Nanobody variants against an Oscillospiraceae acylphosphatase

Target acylphosphatase: MEKVRRHIIFYGYVQGVGFRWKALHTARRFGISGWVRNLDDGSVEMEAEGLSGDIEDLIAAMENHSWGSVERISSEDIPLHGDYEFEVR

Starting nanobody (VHH): ELQLVESGGGLVQAGGSLTVSCAASGDVSSIVFMGWSRQAPGKERELVAEIFSTGKINYADTVKGRFTISRDNAKNTLYLQMNSLKPEDTAMYYCAALTSTRTGIYYKHWGQGTQVTVSG

Here is the predicted structure of the unmutated complex.
């Protein structure tokens, strides 16, 4: 698996339900760096850097483990940043 | 497009074993995740077990050491082997799958469920 960085948007009832804290714990368990934050439109934005398969697993985990209701997820590859930590912003 | 059909549920005595399965058909090539959840009467649906595309496996604490999840990719079938069953395991067991498009859009799918009833 190659190391990639992805920009990910989670749409739905995803704010105010512990979503960002679940993202932090899951990303740390899977060895993924980056960050997660709430957007003004009610969605949650994430950048995730790590092995491509592990990032797919993180996305799947957020769909299945999140409180609330994820309606749509989008992702796209972006350039590597080389960070080492995962942060809640 | 994607269909999930659970089977193998039934009545079993406490201490017994049962395997439930989930056959996926239709648009199976886009599946990136499969797992099991359950719902007992009057309770919220809870995660039981999941298997990720990388082979990572996660179990609920209440079933660790007793349940085993596995997947046969050739048959597109997910299994849950349940051992040392307890009356508390009585629930409707649901198969779930997550699919993705080439454009990065993800969709969640549920089966109809299969009933497991543990007596004694």
């Amino acid at each position: 698996m190659e190391k990639v960085r992805r920009h990910i948007i989670f749409y739905g009832y995803v704010q105010g339900v512990g979503f960002r804290w679940k993202a932090l714990h899951t990303a740390r368990r899977f060895g993924i760096s980056g960050w997660v934050r709430n957007l003004d439109d009610g969605s949650v934005e994430m950048e995730a850097e790590g092995l491509s398969g592990d990032i797919e697993d993180l996305i799947a985990a957020m769909e299945n483990h999140s409180w609330g209701s994820v309606e749509r997820i989008s992702s796209e590859d972006i350039p590597l940043h080389g960070d080492y930590e995962f942060e809640v912003r | 497009e994607l269909q999930l059909v659970e089977s193998g549920g039934g009545l079993v005595q406490a201490g017994g074993s049962l395997t439930v399965s989930c056959a996926a058909s239709g648009d199976v090539s886009s599946i990136v995740f499969m797992g099991w959840s359950r719902q007992a009467p009057g309770k919220e649906r809870e995660l039981v077990a999941e298997i990720f595309s990388t082979g990572k496996i996660n179990y609920a604490d209440t079933v660790k050491g007793r349940f085993t999840i596995s997947r046969d990719n050739a048959k597109n079938t997910l299994y849950l082997q349940m051992n040392s069953l307890k009356p508390e395991d009585t629930a409707m067991y649901y198969c779930a799958a997550l699919t993705s498009t080439r454009t990065g859009i993800y969709y969640k799918h549920w089966g109809q469920g299969t009933q497991v009833t543990v007596s004694g």

The site had two parts. A helical face of the target offered Phe30, the small Gly53, Ala60 and Ala61, and the acidic Asp54, Glu56, Asp57 and Glu63, along with Ile59 and Asn64. Beside it ran a strand, Ile73 to Ser75, whose backbone paired with the nanobody's CDR3.

All structures and outcomes here came from computation, not measurement. Numbering is sequential along each chain and follows no antibody scheme. Every mutation was in the binder, and each round was compared with the parent, the best design up to that point.

Round 1 made S100V in CDR3, where Ser100 had no lasting contact with the target. The variant ranked higher and became the parent. Val100 made no lasting contact either, so the interface contacts do not explain the gain.

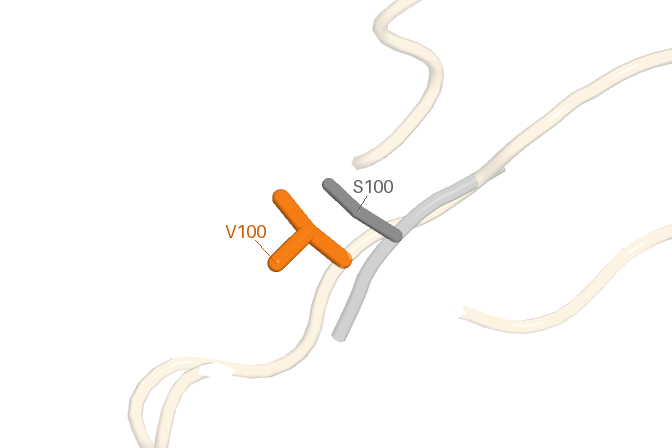
S100V, with the old side chain in gray and the new in orange; target residues, blue in close-ups, are too distant to appear here. These views use one predicted model apiece and draw its polar contacts as dashes; the discussion ignores those that don't recur across predictions.

Round 2 tried L98K in CDR3, where Leu98 rested on target Ala60. It was predicted to be very harmful and was dropped. No reliable binding pose emerged, plausibly because a charged amine is costly to bury against an alanine methyl group.

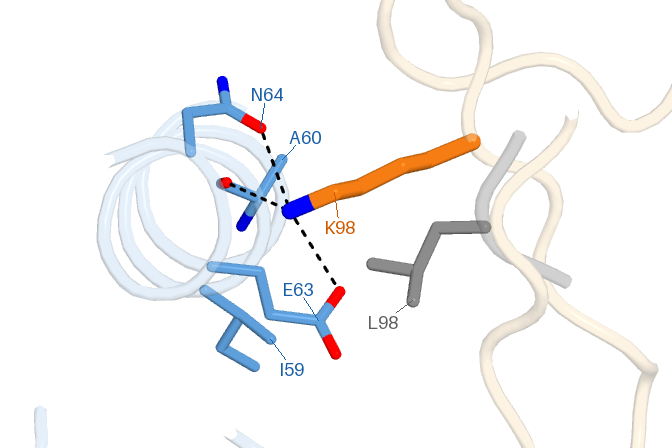
L98K beside target Ile59, Ala60, Glu63 and Asn64.

Round 3 paired F33S in CDR1 with S53R in CDR2. Phe33 had covered target Ala60 and Asn64, and Ser53 had hydrogen-bonded to target Asp57. The pair was expected to enhance affinity greatly, and both were kept. Ser33 and Arg53 only grazed Ala60 and Asp57, respectively, but binder Leu47 and Glu50 now packed against Asn64. Removing the ring may have let the binder settle closer, and arginine may suit the acidic surface, but neither was tested alone.

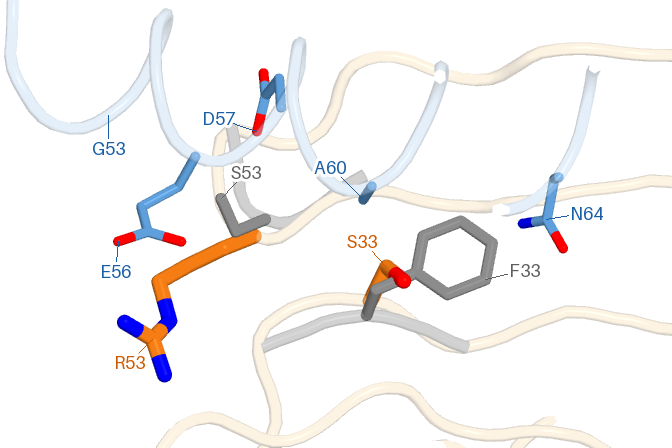
F33S and S53R with target Glu56, Asp57, Ala60 and Asn64.

Round 4 combined G104R, Y106F and K108F in CDR3. Gly104 and Tyr106 had made backbone hydrogen bonds to target Ser75 and Ile73, with the tyrosine also bonding to target Glu56. Lys108 had formed a salt bridge with target Glu63 and a hydrogen bond with Asn64. The combination ranked lower, so the parent stayed. In a shifted pose, Arg104 paired with Glu56 and Phe108 reached target Trp67, but both backbone bonds and the lysine's polar contacts were gone. Those losses probably outweighed the gains.

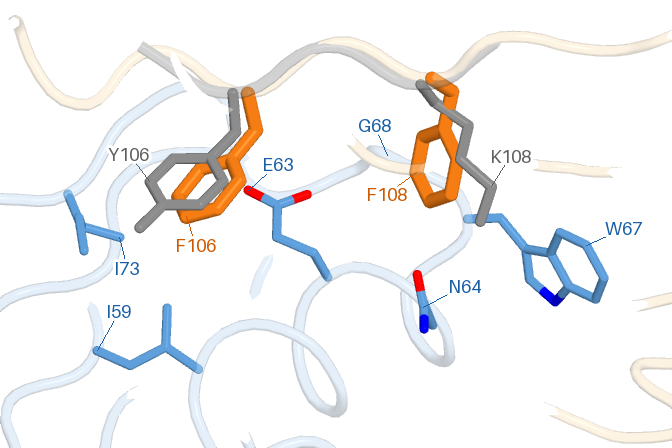
Y106F and K108F near target Ile59, Glu63, Asn64, Trp67 and Ile73, with the old binder overlaid on the new pose.

Round 5 made V32I, K56R and Y106F, one in each CDR. Val32 had brushed target Glu56, Lys56 had lain on target Phe30 while pairing with Asp54 and Asp57, and Tyr106 had touched target Glu56, Ile59 and Ile73. The set was computed to be favorable and was carried forward. Ile32 packed against Glu56, Arg56 kept the lysine's partners, and Phe106 let go of Glu56, which formed a salt bridge with binder Arg53. Better packing and charge pairing around Glu56 may explain the shared gain.

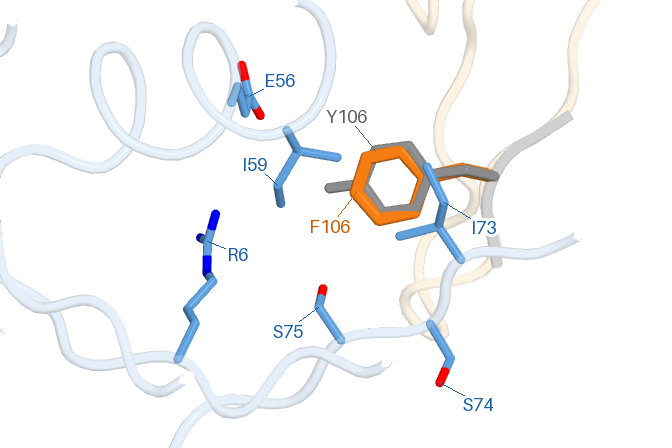
Y106F among target Glu56, Ile59, Ile73 and Ser75.

Round 6 tested F52K, R53K and L98F. Phe52 in CDR2 had spanned target Asp57, Ala60 and Ala61, Arg53 had paired with target Glu56, and Leu98 had contacted target Ala60 and Glu63. This variant ranked far lower and was set aside. It could not be placed with confidence; disturbing both hydrophobic residues over Ala60 is a possible cause.

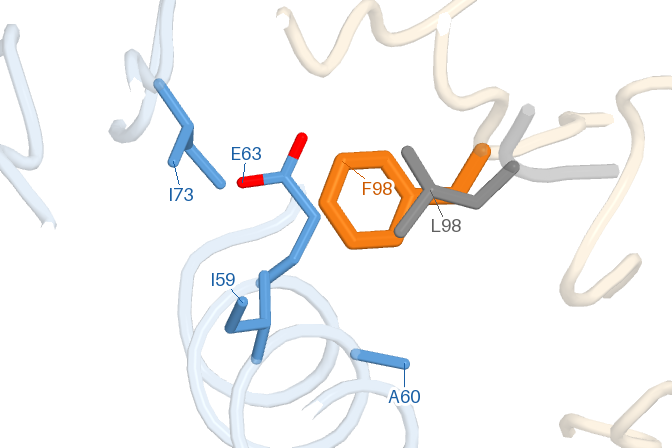
L98F with target Ile59, Ala60, Glu63 and Ile73.

Round 7 introduced I32H and T54Y. Ile32 had leaned on target Glu56, while Thr54 in CDR2 had sat against target Gly53 and hydrogen-bonded to Asp57. Predicted binding was much weaker, and the parent stood. His32 moved onto target Asp57 and Ala60, Tyr54 extended to target Met1, and the pose shifted, breaking the salt bridges from binder Arg53 to Glu56 and binder Arg56 to Asp57. The rings may have been too bulky for the parent's fit.

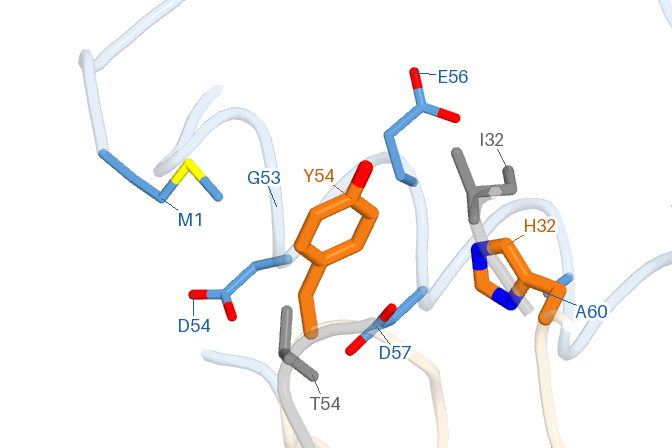
I32H and T54Y near target Met1, Gly53, Glu56, Asp57 and Ala60.

Round 8 brought together L98F, G104R and K108F. On the target, Leu98 had touched Ala60 and Glu63, Gly104 had bonded to Ser75, and Lys108 had held Glu63 and Asn64. The trio was computed to be strongly unfavorable and was discarded. The rings found new packing, but the Glu63 salt bridge and both strand bonds disappeared. Arg104 paired with target Asp77 while approaching the like charge of target Arg6. Extra hydrophobic contact apparently could not replace the lost polar bonds.

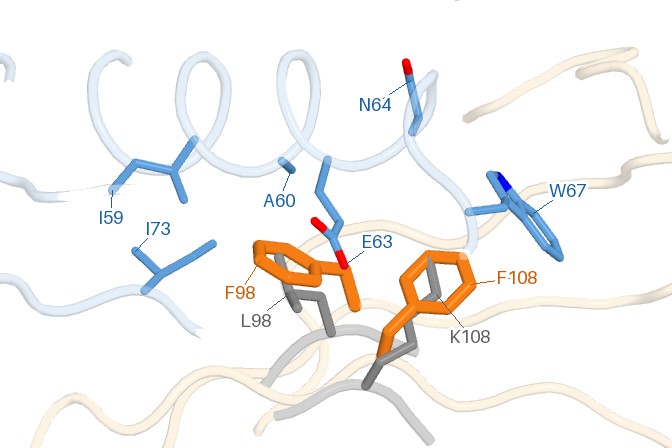
L98F and K108F with target Ala60, Glu63, Asn64 and Trp67.

Round 9 made R53S, R56T and F106Y. The arginines had formed salt bridges with target Asp54, Glu56 and Asp57, and Phe106 had packed against target Ile59 and Ile73. These mutations were expected to reduce affinity sharply and were not kept. Tyr106 gained hydrogen bonds to target Glu56 and Ser75, but Ser53 and Thr56 scarcely reached Asp57. Losing two positive charges at an acidic patch was the likely cost.

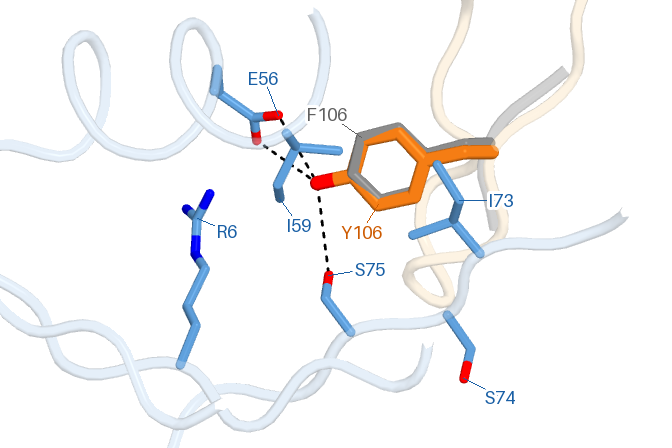
F106Y beside target Glu56, Ile59, Ile73 and Ser75.

Round 10 tried G104T alone, replacing the glycine whose backbone bonded to target Ser75. It ranked far below the parent, which was retained. Thr104 touched Ser75 without that bond, and binder Leu47 lost target Asn64. Glycine allows backbone angles that a beta-branched residue resists, and the strand pairing may need them.

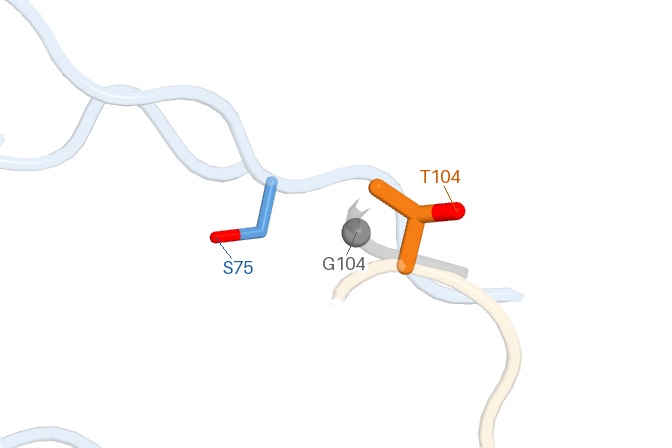
G104T next to target Ser75.

Round 11 put G104W at the same contact with target Ser75. The prediction was that it would be very harmful, and it was dropped. Trp104 lay against target Arg6 and Ser75, but both strand bonds broke, as did the salt bridge from binder Lys108 to target Glu63. The large ring seems to have displaced much of the loop.

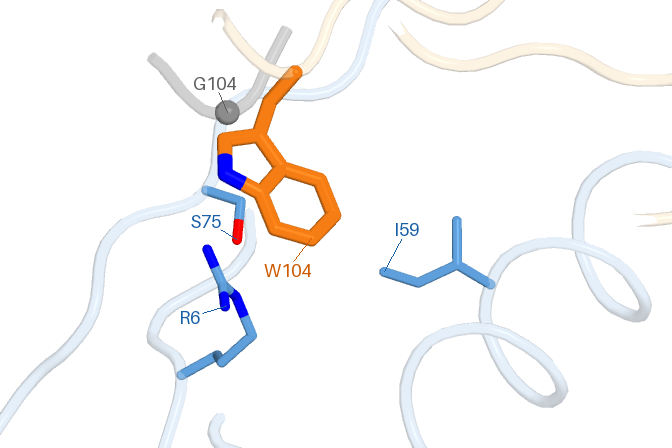
G104W with target Arg6, Ile59 and Ser75.

Round 12 paired S33L with V100G. Ser33 had only skimmed target Ala60, and Val100 had no persistent target partner. The variant was predicted to bind much more weakly, leaving the parent in place. Leu33 covered target Ala60 and Asn64, as Phe33 once had, but the pose moved, binder Leu47 left Asn64, and binder Gly104 lost its backbone bond. Bulk at 33, a floppier CDR3, or both could be responsible.

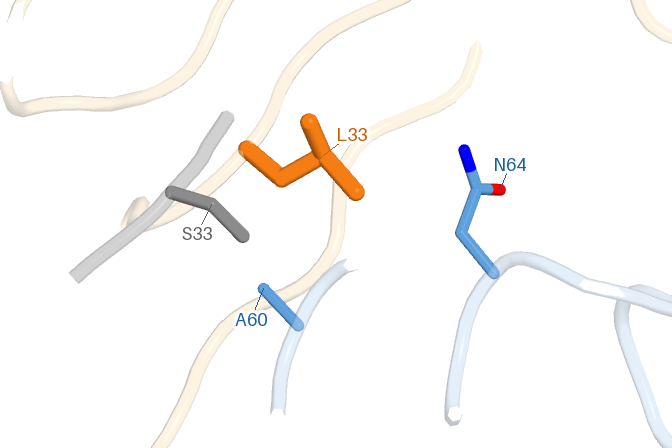
S33L facing target Ala60 and Asn64.

Round 13 combined R56S, I105E and F106Y. Arg56 had engaged target Phe30, Asp54 and Asp57, Ile105 had rested on target Ser74, and Phe106 on target Ile59 and Ile73. The result was computed to be highly unfavorable and was not adopted. Glu105 and Tyr106 kept those contacts, whereas Ser56 merely brushed Asp57. That suggests the missing arginine mattered, though added negative charge may also have hurt.

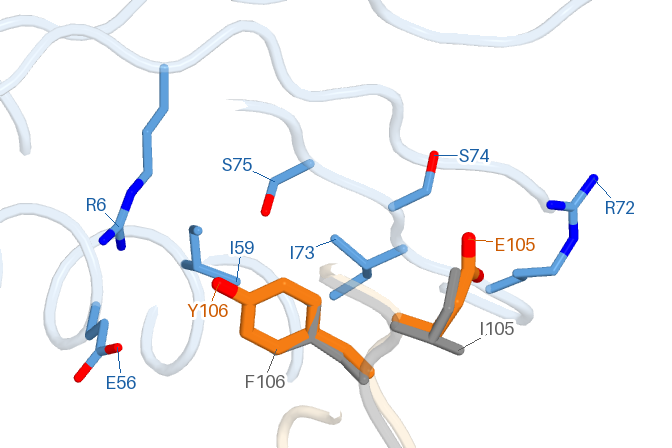
I105E and F106Y near target Ile59, Ile73, Ser74 and Ser75.

Round 14 made G104L, again opposite the backbone of target Ser75. It was expected to reduce affinity, so glycine stayed. Leu104 contacted target Arg6, Ser75 and Glu76, yet both strand bonds were lost. Side-chain packing appeared a poor trade for backbone pairing.

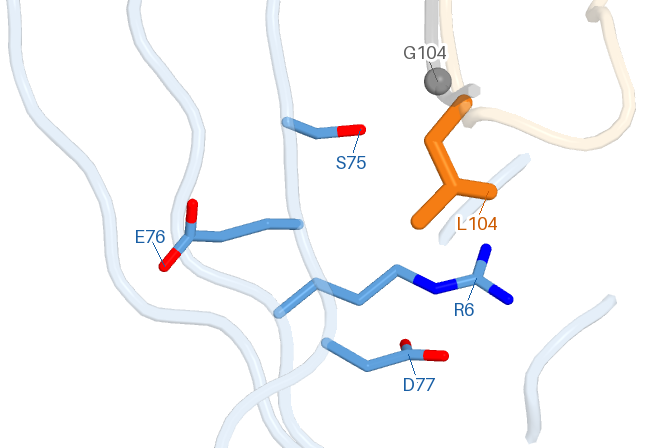
G104L with target Arg6, Ser75, Glu76 and Asp77.

Round 15 tested S30G and G104R. Ser30 in CDR1 had no regular target contact, while Gly104 had its bond to target Ser75. The pair ranked lower and was set aside. Gly30 stayed out of contact, and Arg104 formed a salt bridge with target Asp77 close to target Arg6. Repulsion from Arg6 and the loss of both strand bonds probably outweighed that bridge.

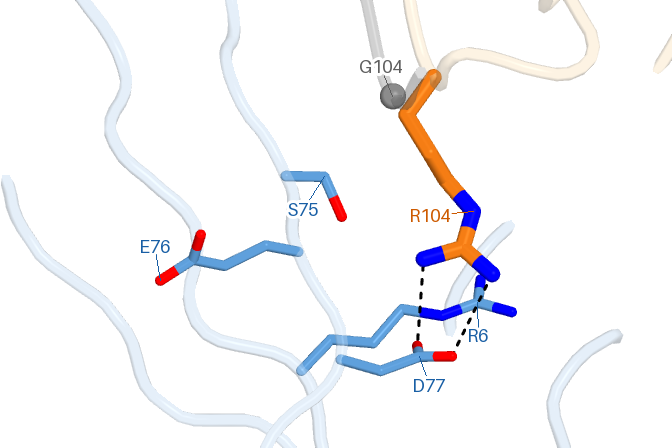
G104R among target Arg6, Ser75, Glu76 and Asp77.

Round 16 joined R56S with G104R, changing the residues that had held target Phe30, Asp54 and Asp57 on the helical face and Ser75 on the strand. Together they were predicted to be severely harmful, and neither was kept. No trustworthy pose was found, perhaps because both parts of the interface were disturbed at once.

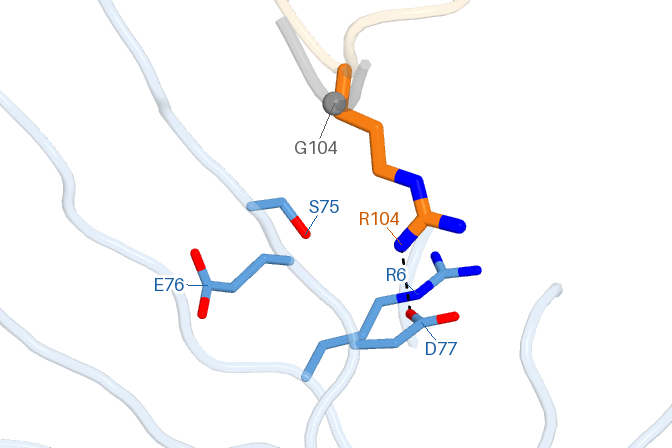
G104R shown with target Arg6, Ser75, Glu76 and Asp77.

Round 17 made the single mutation F52Q, where the ring had covered target Asp57, Ala60 and Ala61. It was expected to reduce affinity greatly and was rejected. Gln52 hydrogen-bonded to the Asp57 backbone but no longer touched either alanine, suggesting that nonpolar cover was worth more here than a new hydrogen bond.

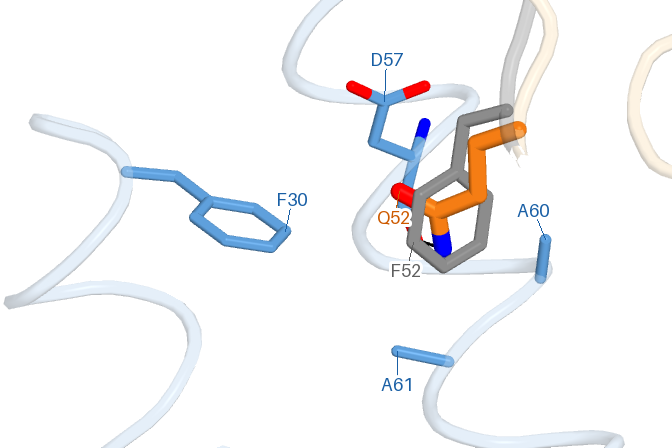
F52Q beside target Phe30, Asp57, Ala60 and Ala61.

Round 18 tried F52V and L98K, at two residues that had shared target Ala60. The variant ranked far lower, and the parent remained. Its pose was too uncertain to read contacts from. Lysine at 98 had done the same alone, so little can be concluded about valine at 52.

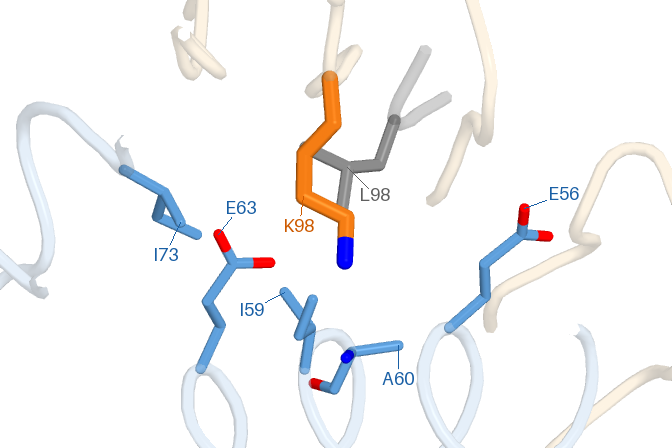
L98K with target Ile59, Ala60, Glu63 and Ile73.

Round 19 made I32V, R56S and F106Y. On the target, Ile32 had touched Glu56, Arg56 had held Phe30, Asp54 and Asp57, and Phe106 had covered Ile59 and Ile73. Much weaker binding was predicted, and the set was dropped. Val32 and Ser56 hardly met the target, while Glu56 gained a hydrogen bond from Tyr106 and lost its salt bridge with binder Arg53. The loss of charge pairing across CDR2 seems the likeliest reason.

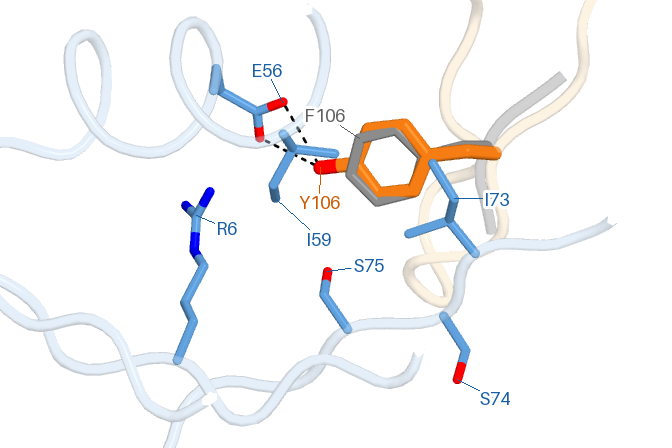
F106Y near target Glu56, Ile59, Ile73 and Ser75.

The best design overall was the parent from round 5, carrying V32I, F33S, S53R, K56R, S100V and Y106F. It ranked far higher than the start, and its interface was predicted with confidence.

Final nanobody: ELQLVESGGGLVQAGGSLTVSCAASGDVSSIISMGWSRQAPGKERELVAEIFRTGRINYADTVKGRFTISRDNAKNTLYLQMNSLKPEDTAMYYCAALTVTRTGIFYKHWGQGTQVTVSG

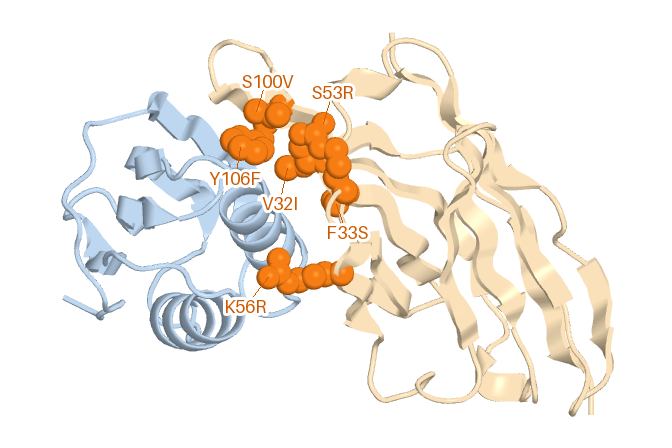
The final complex, with the target in pale blue, the binder in pale orange and the side chains that differ from the start as orange spheres.

On the target's helical face, the predictions favor hydrophobic cover bordered by positive charge. Binder Phe52 and Leu98 supplied the cover over target Ala60, and a polar or charged replacement at either ranked far lower. Around them, binder Arg56 paired with target Asp54 and Asp57, Arg53 with target Glu56, and Lys108 with target Glu63. The predictions also lean toward a small residue at binder position 33, compact Ile32 and Thr54, and no short neutral residue at 56, although those positions changed only in combinations. Val100 was favored for reasons the contacts did not reveal.

Along the target's strand, the predictions favor intact backbone pairing, with binder Gly104 opposite Ser75 and an aromatic residue at 106 over Ile73 and Ile59. Phenylalanine was never compared with tyrosine there in isolation. Any side chain at 104 looks best avoided, since every one tried ranked lower, as do bulky additions that gain packing at the expense of the backbone bonds or salt bridges.